# Nanobody edits against a stress responsive A/B barrel domain protein

The target was a stress responsive A/B barrel domain protein from [Eubacterium] brachy.

Target sequence: MLEHIVMWQMNDDLENVEIVKNLIKERVEALDGVVPDVRKIEVMKDMAETSTHDIAIFVHVEDEKALERYLRHEAHVEVSEKFIKPYTKNRVCIDFKIKPSGNRFYNQ

Starting nanobody (VHH), numbered sequentially along the chain: EVQLVESGGGLVQAGGSLRLSCVASGITLGNGALAWYRQPPGNERDWVATIHKSVTFYADSVKGRFTVSRDNAKNTLYLQMNSLEPEDTATYYCWDKKNDIWGQGTLVTVSS

The predicted pose of the binder on its target:
Amino acid sequence: MLEHIVMWQMNDDLENVEIVKNLIKERVEALDGVVPDVRKIEVMKDMAETSTHDIAIFVHVEDEKALERYLRHEAHVEVSEKFIKPYTKNRVCIDFKIKPSGNRFYNQ
Amino acid sequence: EVQLVESGGGLVQAGGSLRLSCVASGITLGNGALAWYRQPPGNERDWVATIHKSVTFYADSVKGRFTVSRDNAKNTLYLQMNSLEPEDTATYYCWDKKNDIWGQGTLVTVSS
């Protein structure tokens, strides 16, 4: 099992950052039904004051090949190009192995 | 007892239209992720369209011609297919991600 986590900061000049974050959450979480290799997608957008980044995506996939299929899928590319890249900066990403278990997806 | 049943397939001339339906029984589709796939003769099953909540996605090959929708009151997923081309000939399947179940398929044949 593989956990794929990506975080961004929102661009400084957005007129309504909350609307943009809501659109990102809606579009990205909908990818859960597009790519059969994805077990779960969740977007966190309501950050505590201590956060250095403004939005995070958590993706749970079977393995590295499944992650590659997800990232290259035409629906994922569309969401990234239209809804994420124009409004975000300072992307950071971690990918790590997890046990195939019923553990809380985001506590590992 | 839990199943998805597709209908609405058939023979149509190029440029024509068809509307496919996928009726669920034994489960409620709700706002979960639902998809259409198609398998052309002698080929692998290809993704066509997905609806999840109010968001829709389409394969590039069908954008502008196909529309996916759902009617929760009827527990039914739809695929409206316009401007059909011979390359759209395939068996069309619906898929419910939550339960990981597929329908048995409905054949669409587009003649030139």

All structures and binding effects described here came from computation, not from experiment.

## F57W

The F57W edit in the binder's CDR2 was predicted to destabilize the complex greatly relative to the starting design. F57 had lain against target R27, A30, L31, V34, A75 and V79, a mostly nonpolar patch spanning two helices. The mutant could not be docked reliably, suggesting that the larger indole ring did not fit this patch.

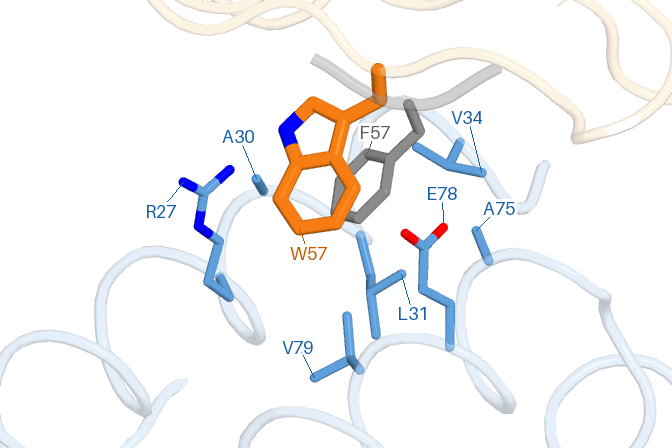
Binder edit F57W with target R27, A30, L31, V34, A75, E78 and V79, showing the old side chain in gray, the new one in orange and target residues in blue. Only one of the repeated predictions is pictured each time, with dashes for its possible hydrogen bonds; a bond that most other predictions lack is treated as absent in the text.

## F57H

By the score, the F57H mutant was inferior to the starting design. It too lacked a dependable bound model. Histidine retains a flat ring but is smaller and more polar than phenylalanine, which probably made it a poorer partner for target L31, V34 and V79.

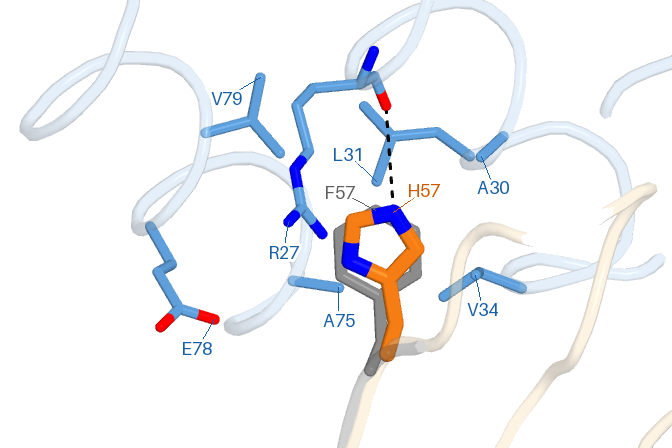
Binder edit F57H among target R27, A30, L31, V34, A75, E78 and V79.

## T50F

T50F, also in CDR2, was far inferior to the starting design by the score. Binder T50 had hydrogen-bonded to the backbone of target G33 and rested against that glycine and V34. No reliable arrangement emerged with phenylalanine, which lacks the hydroxyl and was probably too large for so close an approach.

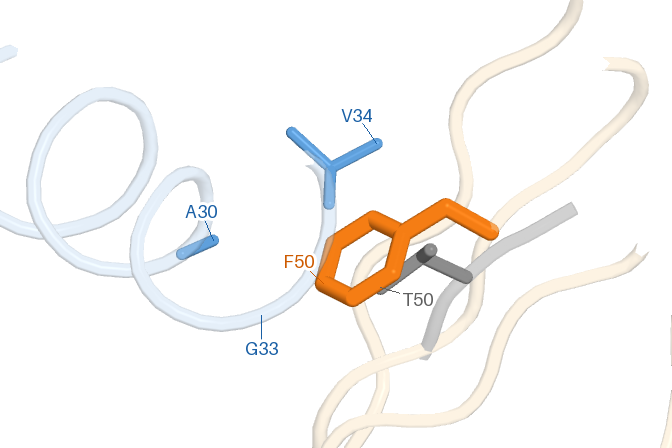
Binder edit T50F beside target A30, G33 and V34.

## A33G

The CDR1 edit A33G was predicted to stabilize the complex, and this mutant became the best design so far. Binder A33 had pressed against target G33, whereas the new glycine only grazed it. Meanwhile, binder K97 in CDR3 gained a hydrogen bond to the backbone of target V35. Removing the methyl group may have let the binder settle more closely against the target.

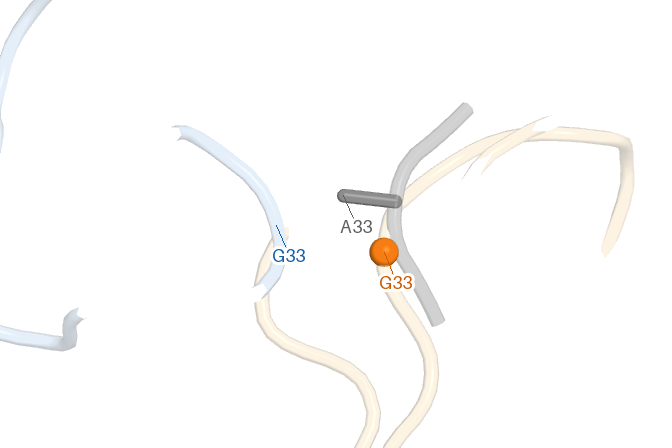
Binder edit A33G opposite target G33.

## V55W

Added to the A33G design, the CDR2 edit V55W was predicted to be strongly destabilizing. Binder V55 had nestled against E26, R27 and A30 on a target helix. With tryptophan, the binder's placement became uncertain, perhaps because a surface that accommodated compact valine had no suitable space for a large ring system.

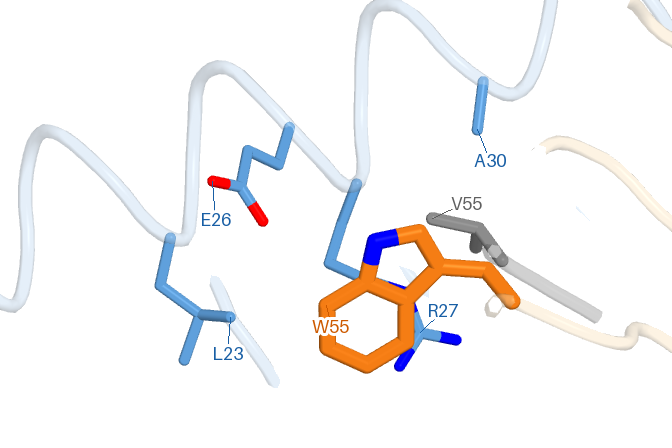
Binder edit V55W near target L23, E26, R27 and A30.

## W95V

The score rated the CDR3 mutant W95V about equal to the best design so far, and the edit was not kept. Binder W95 had leaned on target P36, but valine made no lasting contact. Binder W47 also lost its contact with target A75, and binder K97 lost both its packing and its salt bridge with target D32. The contacts did not explain why these losses cost so little.

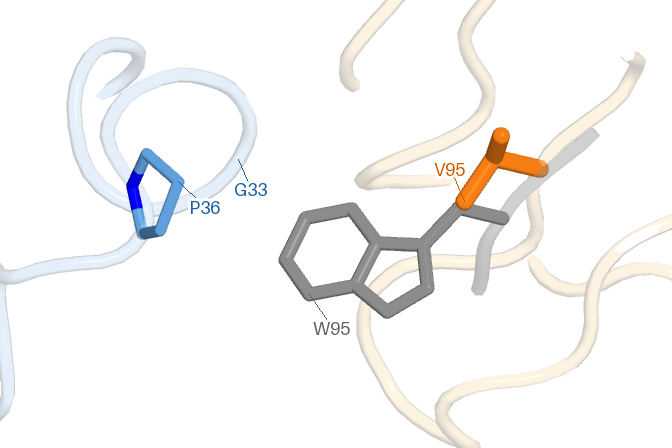
Binder edit W95V near target G33 and P36.

## F57G

A large destabilization was predicted for F57G relative to the A33G design. There, binder F57 had covered target A30, L31, V34, A75 and V79. Glycine left no side chain to fill this space, and no trustworthy complex was obtained. The ring's nonpolar packing therefore appeared central to the interface.

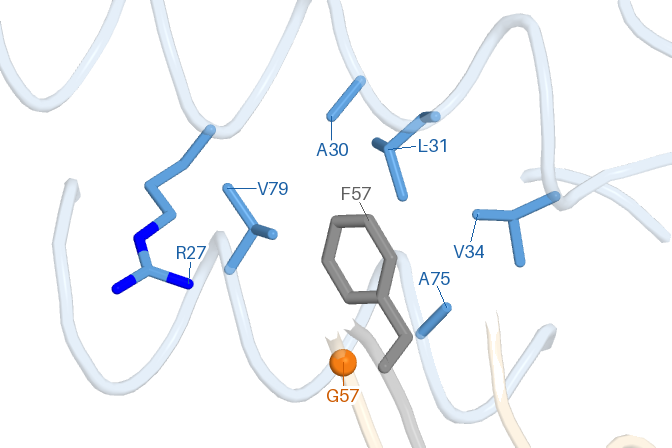
Binder edit F57G with target R27, A30, L31, V34, A75 and V79.

## F57E

The F57E mutant was far inferior by the score to the best design so far. Its binding mode could not be established. Glutamate would have placed a negative charge on the largely hydrophobic patch that phenylalanine covered, not far from target E78. Together with the tryptophan, histidine and glycine mutants, this suggested that both size and nonpolar character mattered here.

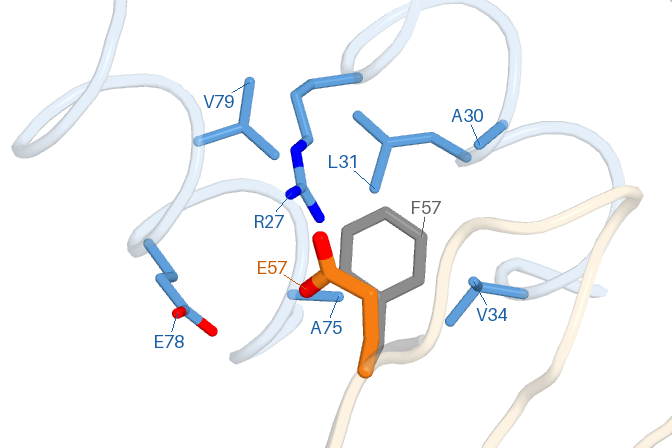
Binder edit F57E, overlaid on the earlier design's pose, with target R27, A30, L31, V34, A75, E78 and V79.

## G33R

Changing the binder's CDR1 glycine with G33R was predicted to destabilize the complex severely. The glycine had only brushed target G33, and the arginine mutant yielded no convincing bound structure. Although target D32 offered an opposite charge nearby, there was probably too little room for such a long side chain.

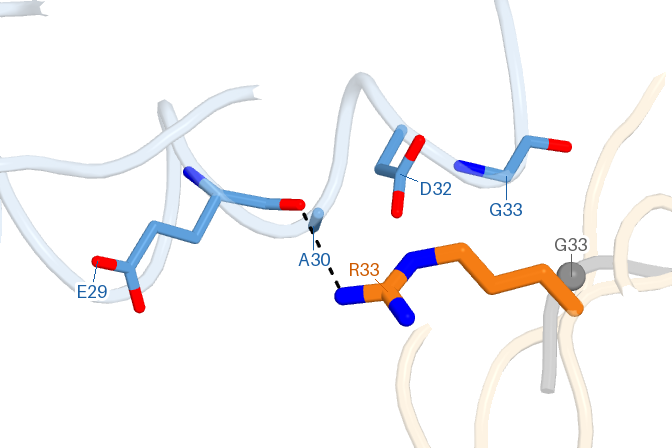
Binder edit G33R facing target E29, A30, D32 and G33.

## V55P

By the score, V55P fell far below the A33G design. Valine's packing against target E26, R27 and A30 gave way to an unresolved binding mode. Proline is close to valine in size, but it restricts the backbone and lacks an amide hydrogen, so it may have distorted CDR2.

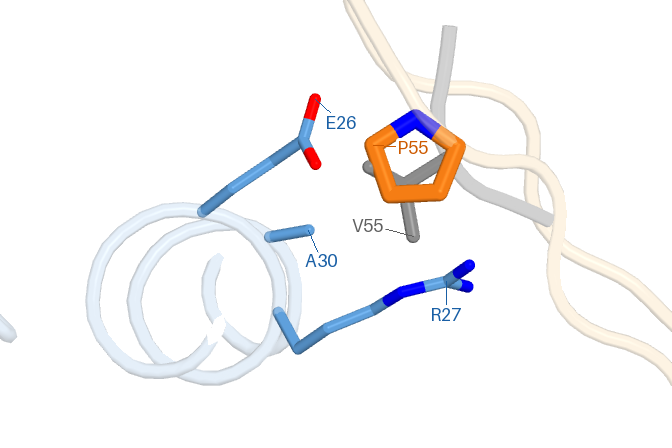
Binder edit V55P alongside target E26, R27 and A30.

## G33T

The binder edit G33T was predicted to destabilize the complex substantially. Where glycine had skimmed target G33, threonine reached target D32. Binder Y37 gained contact with target P36, binder W95 met target G33, and binder T50 gained a hydrogen bond to that glycine's backbone. However, binder K97 lost its hydrogen bonds to the backbone of target D32 and V35, as well as its packing on target G33. The branched side chain may have shifted the binder enough to dislodge this lysine.

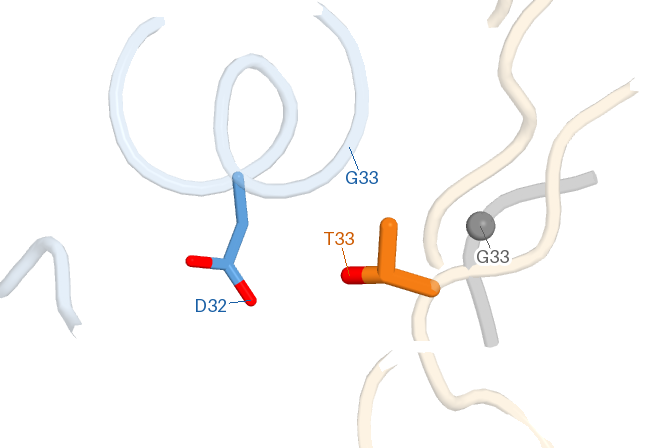
Binder edit G33T next to target D32 and G33.

## H52R

H52R, in CDR2, gave a mutant much inferior by the score to the best design so far. Binder H52 had hydrogen-bonded to the backbone of target A30 and packed against target A30 and G33. Arginine lay against target E29 and A30 without that bond. Binder Y37, T50 and W95 gained the same contacts as in G33T, and K97 again lost its bond to target V35. The compact histidine seemed better shaped to reach the helix backbone.

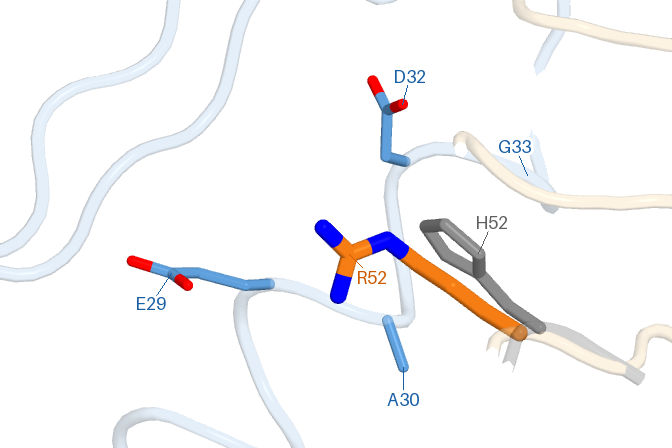
Binder edit H52R with target E29, A30, D32 and G33.

## G33N

Relative to the A33G design, the binder edit G33N was predicted to destabilize the complex. Asparagine made more contact than glycine, touching target D32 and G33 and hydrogen-bonding to the latter's backbone. Binder T50 gained a bond to that backbone too, and binder W95 gained packing on the same residue. Binder K97, however, lost its contact with target G33 and its bond to target V35. Every side chain tested here scored below glycine, suggesting that clearance mattered more than added contacts.

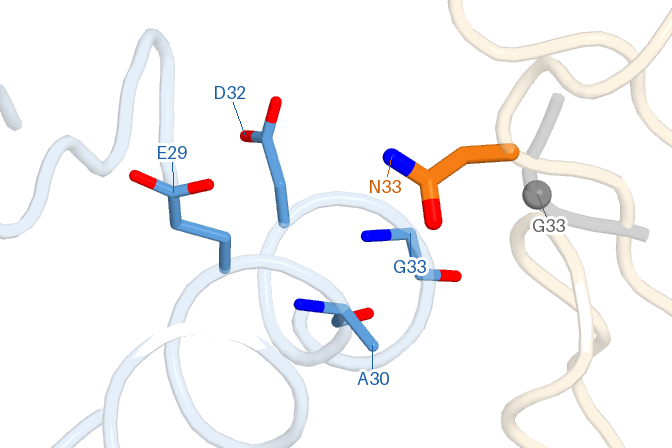
Binder edit G33N near target E29, A30, D32 and G33.

## T50L

The score placed T50L as far inferior to the best design so far. In that design binder T50 packed against target V34, while leucine touched both target G33 and V34. Binder W95 gained contact with target G33, but binder F57 lost target V34, and binder K97 lost its bond to target V35. As with phenylalanine, the added bulk probably crowded the site.

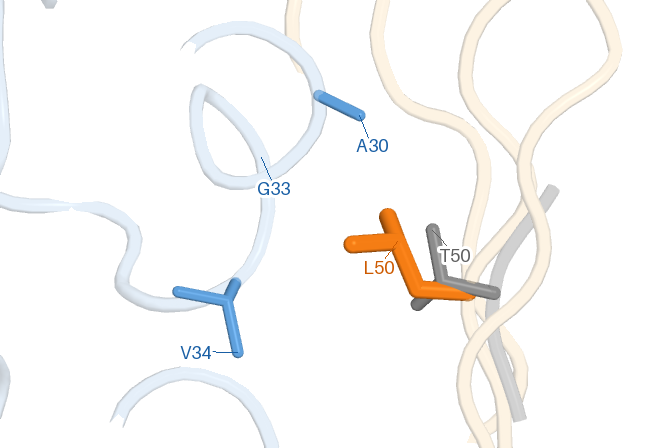
Binder edit T50L against target A30, G33 and V34.

## A35S

A35S, in CDR1, was superior by the score and joined A33G in the best design so far. Binder A35 had made no persistent contact with the target, whereas serine hydrogen-bonded to the backbone of target G33. The small hydroxyl probably helped by supplying a polar partner with little extra volume.

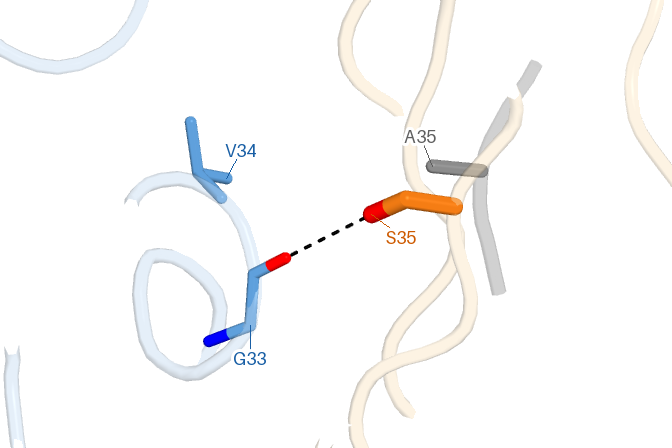
Binder edit A35S beside target G33 and V34.

## T50S

On the design carrying A33G and A35S, T50S was predicted to stabilize the complex greatly, making this mutant the best design so far. Serine packed against target V34 just as threonine had, and binder K97 lost its salt bridge with target D32. These contacts did not account for the gain. Relief of crowding through removal of a methyl group was plausible, given the poor results with leucine and phenylalanine.

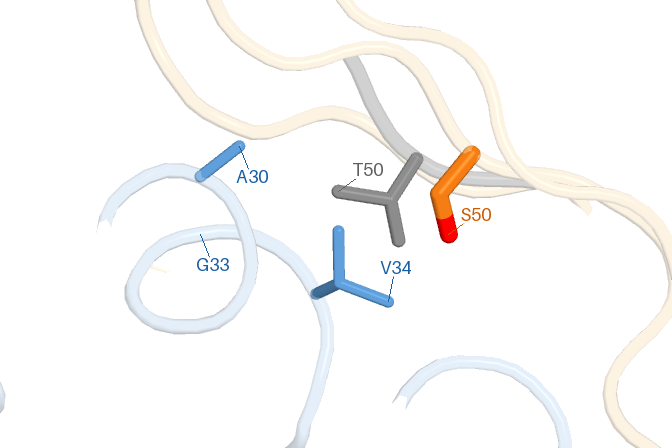
Binder edit T50S with target A30, G33 and V34.

## L34F

The CDR1 edit L34F left the predicted stability of the complex essentially unchanged and was not carried forward. Both leucine and phenylalanine made only glancing contact with target G33, and binder K97 lost its packing against target D32. This side chain appeared to contribute little directly to the interface.

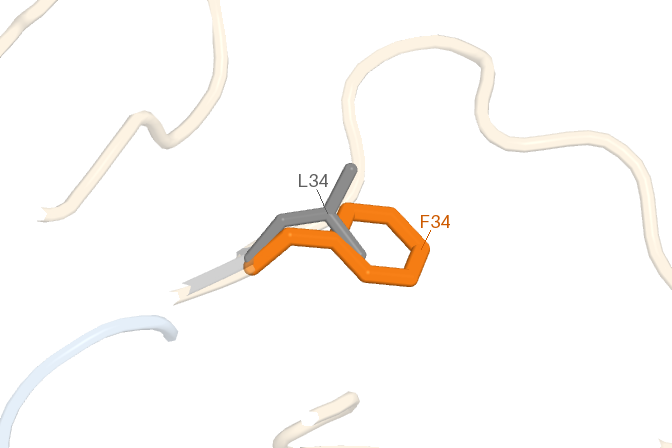
Binder edit L34F, with no target residue close enough to be drawn.

## What the predictions favor at this target

The best design overall carried A33G, A35S and T50S. It was far superior to the starting design by the score, and its interface was predicted with confidence.

Final nanobody: EVQLVESGGGLVQAGGSLRLSCVASGITLGNGGLSWYRQPPGNERDWVASIHKSVTFYADSVKGRFTVSRDNAKNTLYLQMNSLEPEDTATYYCWDKKNDIWGQGTLVTVSS

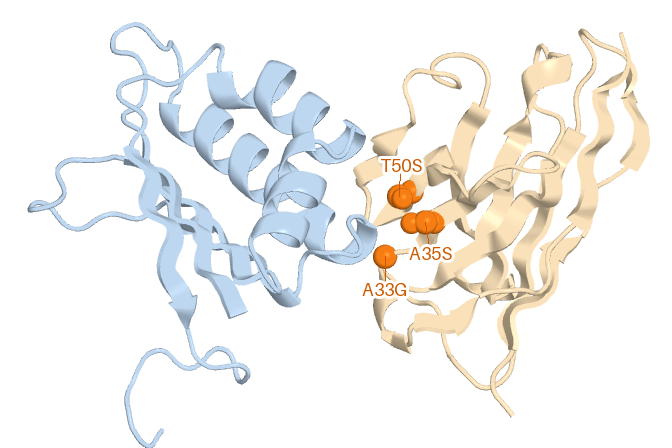
The whole final complex, with the target in pale blue, the binder in pale orange and side chains that differ from the start as orange spheres.

The predictions favored a binder that covered the nonpolar patch between the target's helices while leaving room around target G33 and V34. Phenylalanine at binder position 57 suited target A30, L31, V34, A75 and V79 better than any larger, smaller or charged replacement tested. Valine at binder position 55 fitted against target E26, R27 and A30, and histidine at position 52 hydrogen-bonded to the backbone of target A30 and G33.

Opposite target G33 and V34, the binder fared best with very small residues: glycine at position 33 and serine at positions 35 and 50. The S35 hydrogen bond was not among the final model's main contacts, so its lasting role was uncertain.

Binder K97 hydrogen-bonded to the backbone of target D32, V35 and V38. Its bond to V35 disappeared in several inferior mutants, whereas its salt bridge with D32 appeared dispensable, as did the packing of binder W95 on target P36. In the framework, W47 packed against target V34, H73, E74 and A75. Binder D60 made a backbone hydrogen bond with target E74 despite their like charges, and binder K63 formed a salt bridge with target E78. Neither these framework residues nor K97 was edited, so their requirements remained untested.

The predictions argued against added bulk at binder positions 33 and 50, arginine at 52, tryptophan or proline at 55, and replacing the phenylalanine at 57. At this target, they favored a close fit over extra contacts from larger side chains.